# Reading a Nanobody Interface on a Glutaredoxin, One Edit at a Time

The target is a glutaredoxin from Alphaproteobacteria, possibly one domain of it: MAKIEMYYSEWCGFCHRARALLEAKGAQWTGHDVDTVAAARQEMIGRGGGRTVPQIFVDGAPIGGCAELFALEAEGRLDAMLGLAPGDAPDDAPDGAEGSGSTDDAGGSTEDAGG

The binder is a nanobody, numbered sequentially along the chain, and its starting sequence is: QVQLQESGGGLVAAGGSLRLSCAASGNSITNYDMGWYRQAPGKERELVASIYRDGSTYYADSVKGRFTISRDNAKNTVYLAMASLKPEDTAVYYCAAADPEYDDDGYFIGPRGTYWGQGTQVTVSS

In silico complex, binder last:
Amino acid sequence: MAKIEMYYSEWCGFCHRARALLEAKGAQWTGHDVDTVAAARQEMIGRGGGRTVPQIFVDGAPIGGCAELFALEAEGRLDAMLGLAPGDAPDDAPDGAEGSGSTDDAGGSTEDAGG
Amino acid sequence: QVQLQESGGGLVAAGGSLRLSCAASGNSITNYDMGWYRQAPGKERELVASIYRDGSTYYADSVKGRFTISRDNAKNTVYLAMASLKPEDTAVYYCAAADPEYDDDGYFIGPRGTYWGQGTQVTVSS
Repeated sequence: MAKIEMYYSEWCGFCHRARALLEAKGAQWTGHDVDTVAAARQEMIGRGGGRTVPQIFVDGAPIGGCAELFALEAEGRLDAMLGLAPGDAPDDAPDGAEGSGSTDDAGGSTEDAGG
Repeated sequence: QVQLQESGGGLVAAGGSLRLSCAASGNSITNYDMGWYRQAPGKERELVASIYRDGSTYYADSVKGRFTISRDNAKNTVYLAMASLKPEDTAVYYCAAADPEYDDDGYFIGPRGTYWGQGTQVTVSS
């Protein structure tokens, strides 16, 4: 199975769509909240992901955002890209136990109050 | 800068309905992505629903099919219609606005700023 990371924002509708597709595939992934985790946006940019979210990395390589993820799915290529077994059931592939998609703990709070 | 004021919270029996209102002033809601968050005692704040500048919406799985976000640009107000309420919906509900930044191709960068109301309590009794 591939190591999947997504940089995201809670304010981003396409991030929610990308998350939903990964979860429907039963893919395990790590989320990085660019609004709340210090240095997450700089990290995304430095890894070649650009400034926009969502940005998805597979085995350390940026593959793009929501549009790219859905294009791979429409072409029938997403399962192979993510390292999922062909014809997967909704459950995770049987291999090392890793959690379903997750959000990093460091992104758990927002300090802004309405102005 | 936008100022947000929630209203419409209260005590309601399980299975009941409420409509929350978020009146905005100081700027037009059409300049923002708008959302409703909630926070129950001892829990993290969670996104409930969003309505974006292009009119598209998002709902948390826990409220899909029961809650509807909408806006009235002429009244500068965002609404959350809540139906089939459950005790687990008990929380302080916050209206929020984000000033979105997009790149030249229309992809989302992030909020330049976020603005929050004071909150309105919703209590669902069993």

Structures and outcomes alike are computed, not measured: each change in binding reflects how well a structure prediction model rates that variant's interface, and whether any design really binds is unknown.

## Trial 1: Y107T

Would you say the Y107T variant is a gain or a loss for binding, compared with the starting design, which is the best design so far?

Result: Seemingly a loss; predicted binding is plainly weaker, and the starting design stays in place. Y107 sits in the binder's CDR3 loop, where its ring rests against T52 of the target. With threonine there, the model settles on no pose that can be trusted, so the new contacts can't be read. The contacts alone don't explain the drop.

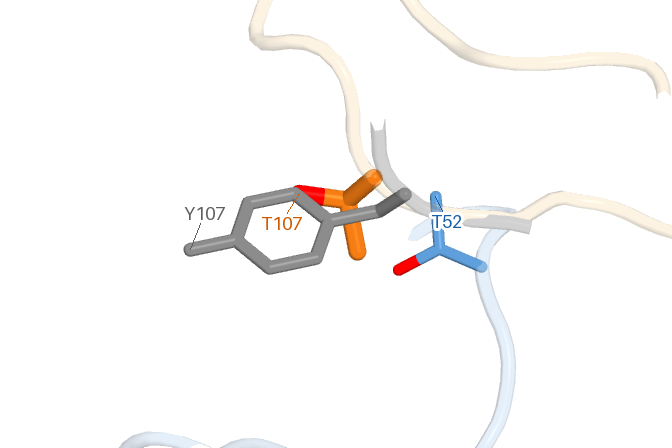
Close-up of Y107T, with the old side chain in gray, the new one in orange and the target's T52 in blue. Throughout, dashed lines are the polar contacts of just the one model drawn; the text goes by what most predictions agree on, which may be fewer bonds.

## Trial 2: A96H and A98G

True or false: the variant carrying both A96H and A98G would outperform the best design so far in binding the target.

Result: False; it is predicted to underperform by a wide margin, and neither edit is kept. Both alanines belong to CDR3, and both lie against the target's W11. The variant yields no reliable pose, so it can't be said what H96 or G98 would touch. One possible reason is size: histidine is much bulkier than the alanine it replaces. Still, the two edits came together, and the loss can't be assigned to either.

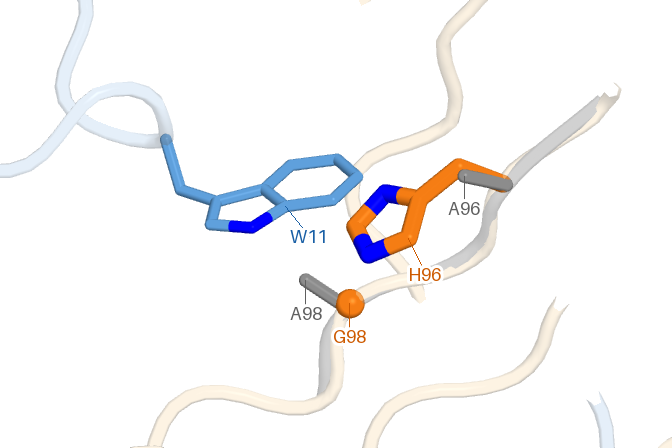
Close-up of A96H and A98G, laid onto the earlier design's pose, with the target's W11.

## Trial 3: F108S

What does F108S do to binding, measured against the best design so far?

Result: It weakens predicted binding severely, so F108 stays. This CDR3 phenylalanine makes broad contact with the target, touching S9, W11, C12 and V53, and its backbone also hydrogen-bonds with the backbone of V53. The serine variant gives no dependable pose. The likely reason is that serine is small and polar, and can't replace a large hydrophobic side chain in contact with W11, C12 and V53.

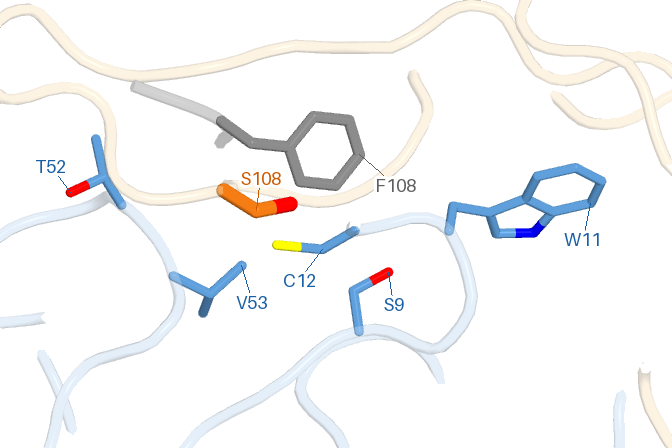
Close-up of F108S, laid onto the earlier design's pose, with the target's S9, W11, C12, T52 and V53.

## Trial 4: Y107R and Y115F

Does the variant with Y107R and Y115F retain less affinity for the target than the best design so far?

Result: No, it is predicted to hold more; the gain is plain, and both edits are carried forward. In CDR3, R107 still lies against the target's T52, as Y107 did, and adds a salt bridge with E68. Position 115, also in CDR3, has no steady contact with the target before or after. Opposite charges at R107 and E68 suit each other, which may help. However, the whole pose shifts and two edits changed at once, so the source of the gain stays open.

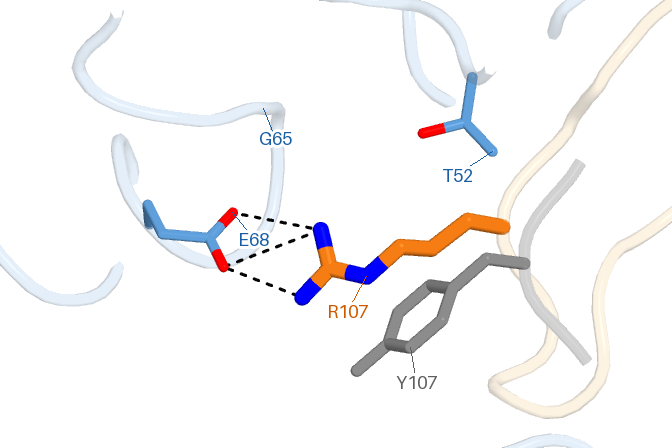
Close-up of Y107R, with the old binder laid onto the new pose and the target's T52, G65 and E68.

## Trial 5: Y52F and T114I

Is the variant with Y52F and T114I a gain or a loss for binding, would you say?

Result: Seemingly a gain, and a plain one in the prediction; both edits join the best design so far. Y52, in CDR2, packs against the target's G13 and its side chain hydrogen-bonds to the backbone there. F52 gives up that bond but keeps the packing. In CDR3, I114 stays against W11, as T114 did. Around them, D33 now meets W11, Y37 hydrogen-bonds to E10 and L47 reaches E10, while F108 loses S9. A more hydrophobic isoleucine beside W11 may contribute, but the trial doesn't separate the two edits.

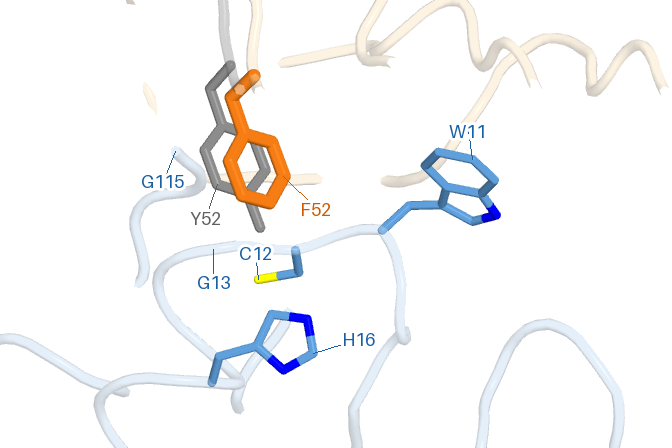
Close-up of Y52F, with the target's W11, C12, G13, H16 and G115.

## Trial 6: Y58I and R107Q

True or false: the variant with Y58I and R107Q would bind the target better than the best design so far.

Result: False; it is predicted to do plainly worse, and both edits are dropped. Y58, in CDR2, packs on the target's H16, and I58 still does. In CDR3, Q107 keeps the contact with T52 but, being uncharged, loses the salt bridge with E68. Replacing an aromatic ring beside H16 with a smaller aliphatic side chain is one possible cause, though the paired edits leave the blame undecided.

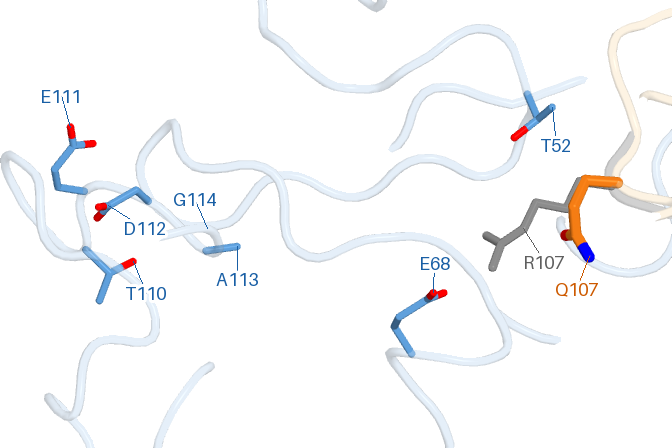
Close-up of R107Q, with target residues including T52, E68 and E111.

## Trial 7: F108L

What does F108L do to binding?

Result: Nothing notable; predicted binding holds steady, and the best design so far keeps its phenylalanine. L108 still packs on the target's C12 and V53, and the backbone-to-backbone hydrogen bond with V53 survives. The side chain's contact with W11 goes, but other binder residues turn to W11: Y37 with a hydrogen bond and F52 by packing. Leucine is also large and hydrophobic, which probably explains why this swap is tolerated.

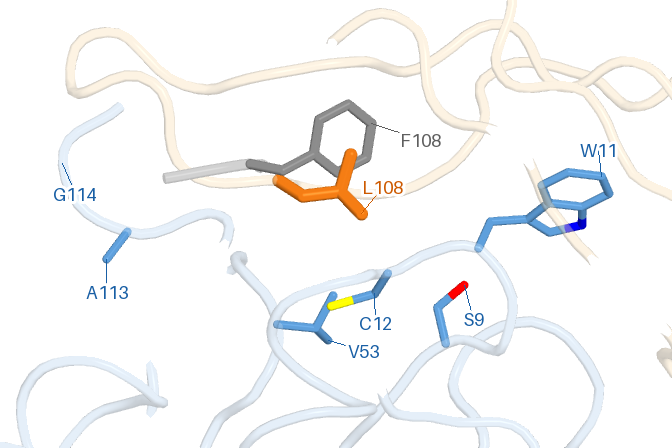
Close-up of F108L, with target residues including S9, W11, C12 and V53.

## Trial 8: I109M

Does the I109M variant retain less affinity for the target than the best design so far?

Result: Yes, it is predicted to retain less; the loss is plain, and I109 stays. This CDR3 residue hydrogen-bonds to the target's R41 through its backbone, and M109 makes the same bond. Since the recorded contact is unchanged, it doesn't explain the loss. The trial shows only that the side chain matters here in some way the contacts don't reveal.

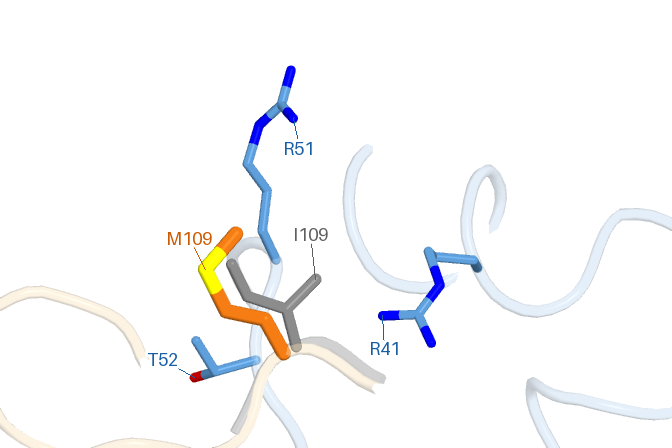
Close-up of I109M, with the target's R41, R51 and T52.

## Trial 9: F52M and A98R

Taken together, do F52M and A98R look like a gain or a loss for binding?

Result: Seemingly a loss, and a large one by the model's estimate; neither edit is kept. F52, in CDR2, packs on the target's G13, while A98, in CDR3, sits against W11. The variant has no pose firm enough to show what M52 or R98 would do. Arginine is long and charged where alanine is small and neutral, so it may fit poorly beside W11. F52M could also contribute, and nothing here separates the two.

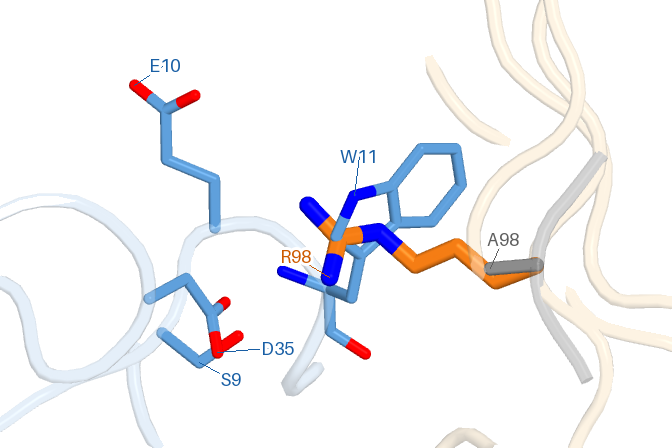
Close-up of A98R, laid onto the earlier design's pose, with the target's S9, E10, W11 and D35.

## Trial 10: R107G

True or false: the R107G variant would outperform the best design so far.

Result: False; the two are predicted to tie, and R107 is retained. The edit strips away the whole side chain in this part of CDR3. The salt bridge with the target's E68 disappears, and only a faint touch on T52 remains. Elsewhere, F52 now packs on H16. Losing so much at no predicted cost suggests that the arginine's contacts add little in this design, perhaps because charged groups pay a price for leaving water.

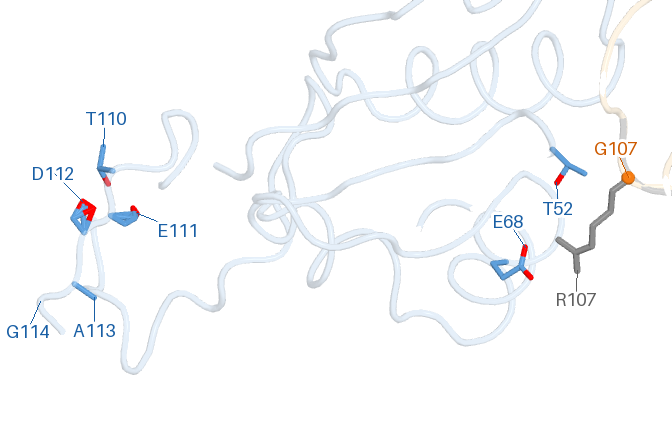
Close-up of R107G, with target residues including T52, E68 and E111.

## Trial 11: A98M and G106R

What do A98M and G106R, made together, do to binding?

Result: They weaken it greatly in the prediction, and both are set aside. M98 still packs on the target's W11, as A98 does, and position 106, also in CDR3, has no steady contact either way. The changes appear around them: W116 gains contact with W11, while D33 loses W11, Y37 loses its hydrogen bond to E10 and P111 loses D35. The bulkier methionine may be disturbing its neighbors, but G106R could equally be involved.

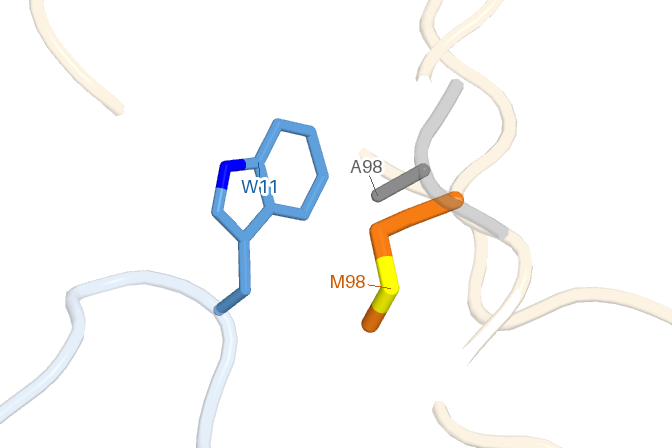
Close-up of A98M, with the target's W11.

## Trial 12: A98L and R107N

Does the variant with A98L and R107N retain less affinity for the target than the best design so far?

Result: Yes, far less by prediction, so the design keeps A98 and R107. Before the edits, A98 packs on the target's W11, while R107 touches T52 and pairs with E68. Afterwards, no trustworthy pose emerges, so neither new side chain can be placed. Leucine is much larger than alanine, and crowding near W11 is a reasonable suspicion. Asparagine also removes the arginine's charge, and its share of the loss is unknown.

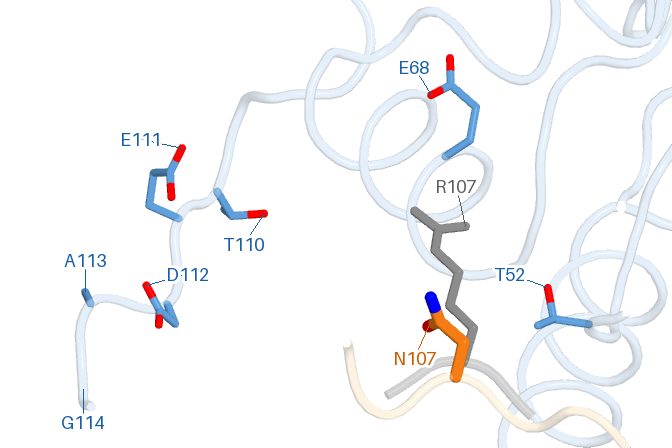
Close-up of R107N, with target residues including T52, E68 and E111.

## Trial 13: R107S and F108H

Would the variant with R107S and F108H be a gain or a loss for binding?

Result: Seemingly a loss, again a large one in the model's view, and neither edit is adopted. These are CDR3 neighbors: R107 touches the target's T52 and pairs with E68, and F108 packs on W11, C12 and V53. The variant gives no pose to rely on. Histidine is aromatic but more polar than phenylalanine, which may suit this hydrophobic contact poorly. Because R107S came with it, that remains an inference.

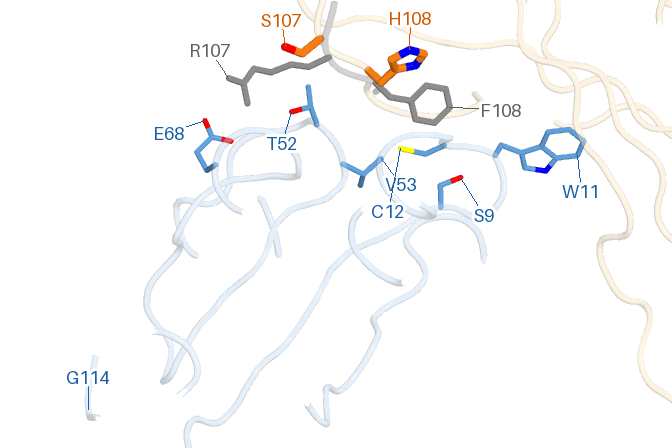
Close-up of R107S and F108H, with target residues including W11, C12, T52, V53 and E68.

## Trial 14: Y102E and F108W

True or false: the variant with Y102E and F108W would outperform the best design so far in binding the target.

Result: False; it is predicted to fall far short, and both edits are discarded. W108 keeps every contact F108 had with the target, on W11, C12 and V53, and adds S9. Position 102, also in CDR3, makes no steady contact before or after. Meanwhile Y37 loses its hydrogen bond to E10, and P111 loses D35. Tryptophan's extra size may push neighbors out of place, but the contacts don't account for so large a drop, and Y102E may share in it.

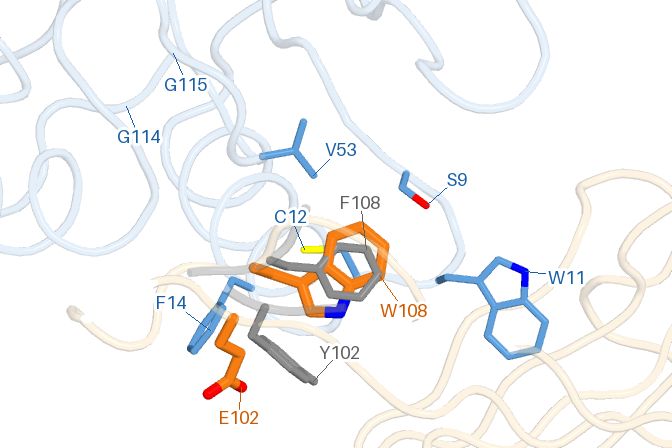
Close-up of Y102E and F108W, with target residues including S9, W11, C12, F14 and V53.

## Trial 15: D33G and I109P

What does combining D33G with I109P do to binding?

Result: It weakens predicted binding drastically, so D33 and I109 remain. D33, in CDR1, packs on the target's W11, and glycine has no side chain to do the same. I109, in CDR3, hydrogen-bonds to R41 through its backbone. No dependable pose shows what replaces these contacts. Proline makes the backbone rigid, a likely problem where the backbone itself does the bonding, but D33G can't be cleared.

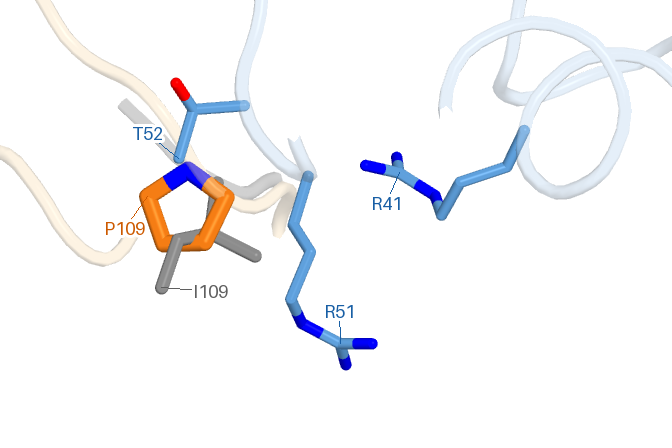
Close-up of I109P, with the target's R41, R51 and T52.

## Trial 16: G35F

Does the G35F variant retain less affinity for the target than the best design so far?

Result: No, it is predicted to hold more; the gain is plain, and F35 is carried forward. Position 35 is in CDR1, where glycine only grazes the target's W11. Phenylalanine packs firmly on it, and W116 joins in. In exchange, D33 loses W11 and P111 loses D35. An aromatic, hydrophobic side chain is a natural partner for tryptophan, and because this edit was made alone, the predicted gain belongs to it.

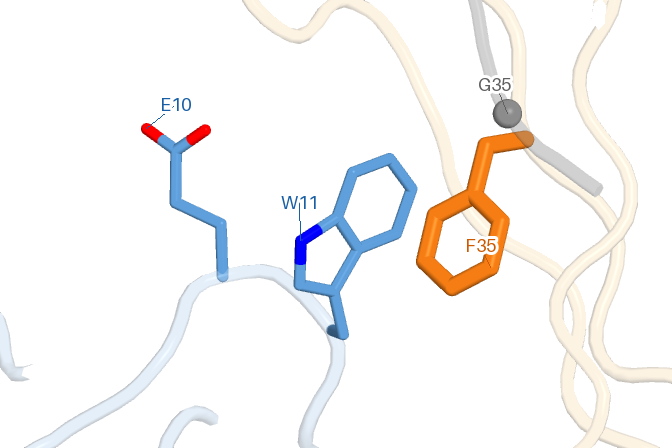
Close-up of G35F, with the target's E10 and W11.

## Trial 17: Y58R and G106L

Is the variant with Y58R and G106L a gain or a loss for binding, in your view?

Result: Seemingly a loss, and a heavy one as modelled; both edits are rejected. In the best design so far, Y58 of CDR2 packs on the target's H16 and R19 and hydrogen-bonds to R19. R58 still packs there and forms a salt bridge with E23, but it also brings a positive charge close to R19, a likely source of repulsion. L106, in CDR3, grazes F14 just as G106 does. The pose shifts: T57 gains a backbone hydrogen bond to H16, while Y37 loses E10, D103 loses T52 and I109 loses R41. The two edits aren't separated.

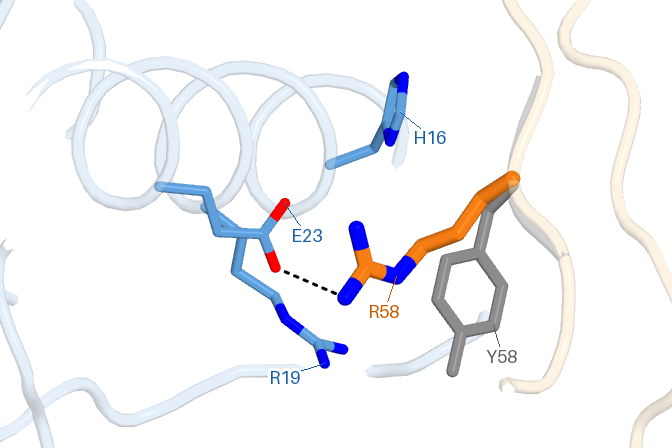
Close-up of Y58R, with the old binder laid onto the new pose and the target's H16, R19 and E23.

## Trial 18: F35V and S50Q

True or false: the variant with F35V and S50Q would outperform the best design so far.

Result: False; it is predicted to underperform badly, and F35 and S50 stay. V35, in CDR1, still packs on the target's W11, but it is smaller than phenylalanine and has no ring, which may weaken that contact. In CDR2, S50 only brushes H16, whereas Q50 hydrogen-bonds to it. Y37 also packs on E10 as the pose shifts. These additions don't rescue the prediction, and which edit does the harm is unresolved.

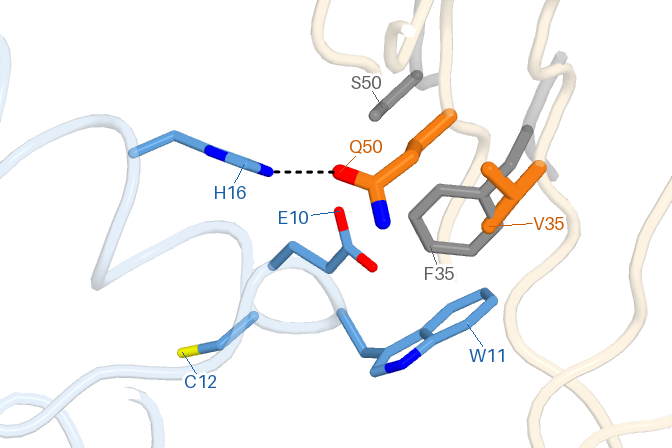
Close-up of F35V and S50Q, with the target's E10, W11, C12 and H16.

## The best design overall

The overall best is the design reached with G35F. It differs from the start by G35F, Y52F, Y107R, T114I and Y115F, and its predicted binding is far stronger than the starting design's: QVQLQESGGGLVAAGGSLRLSCAASGNSITNYDMFWYRQAPGKERELVASIFRDGSTYYADSVKGRFTISRDNAKNTVYLAMASLKPEDTAVYYCAAADPEYDDDGRFIGPRGIFWGQGTQVTVSS

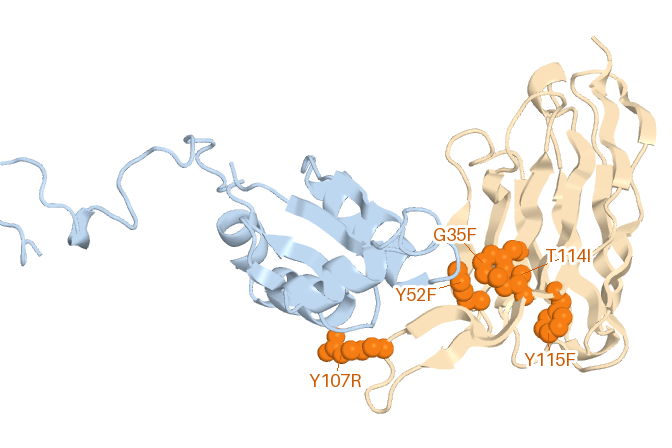
The whole final complex, with the target in pale blue, the binder in pale orange and the side chains that differ from the start as orange spheres.

## What this target wants from a binder

The predictions favor a binder built around the target's W11. In the final model, F35, Y37, A96, A98, F108, P111, I114 and W116 all pack on it. Position 35 wants a large aromatic: phenylalanine beat glycine in a trial of its own, and valine appeared only in a losing pair.

Position 108 wants a large hydrophobic side chain that also reaches C12 and V53. Phenylalanine and leucine tie, and serine fails badly. Histidine and tryptophan did poorly too, but only alongside other edits. Position 98 is best left as alanine: glycine, arginine, methionine and leucine all came with large losses, though never tested alone. A96 is also safest unchanged, on the evidence of one paired trial.

Beside H16 and R19, tyrosine at 58 is the favored choice. Isoleucine and arginine both appeared in losing pairs, and a positive charge near R19 looks unwise. Phenylalanine at 52 and isoleucine at 114 arrived together in a gain, so their separate worth is unknown. At 109, keep isoleucine: methionine loses even with the backbone bond to R41 intact, and proline fell in a losing pair.

Position 107 is harder to read. Arginine can pair with E68, yet glycine does equally well, so that salt bridge looks optional. Threonine did worse than the original tyrosine, for no clear reason. The broader lesson is that a new contact is no guarantee: several variants gained one and were still predicted to bind less well.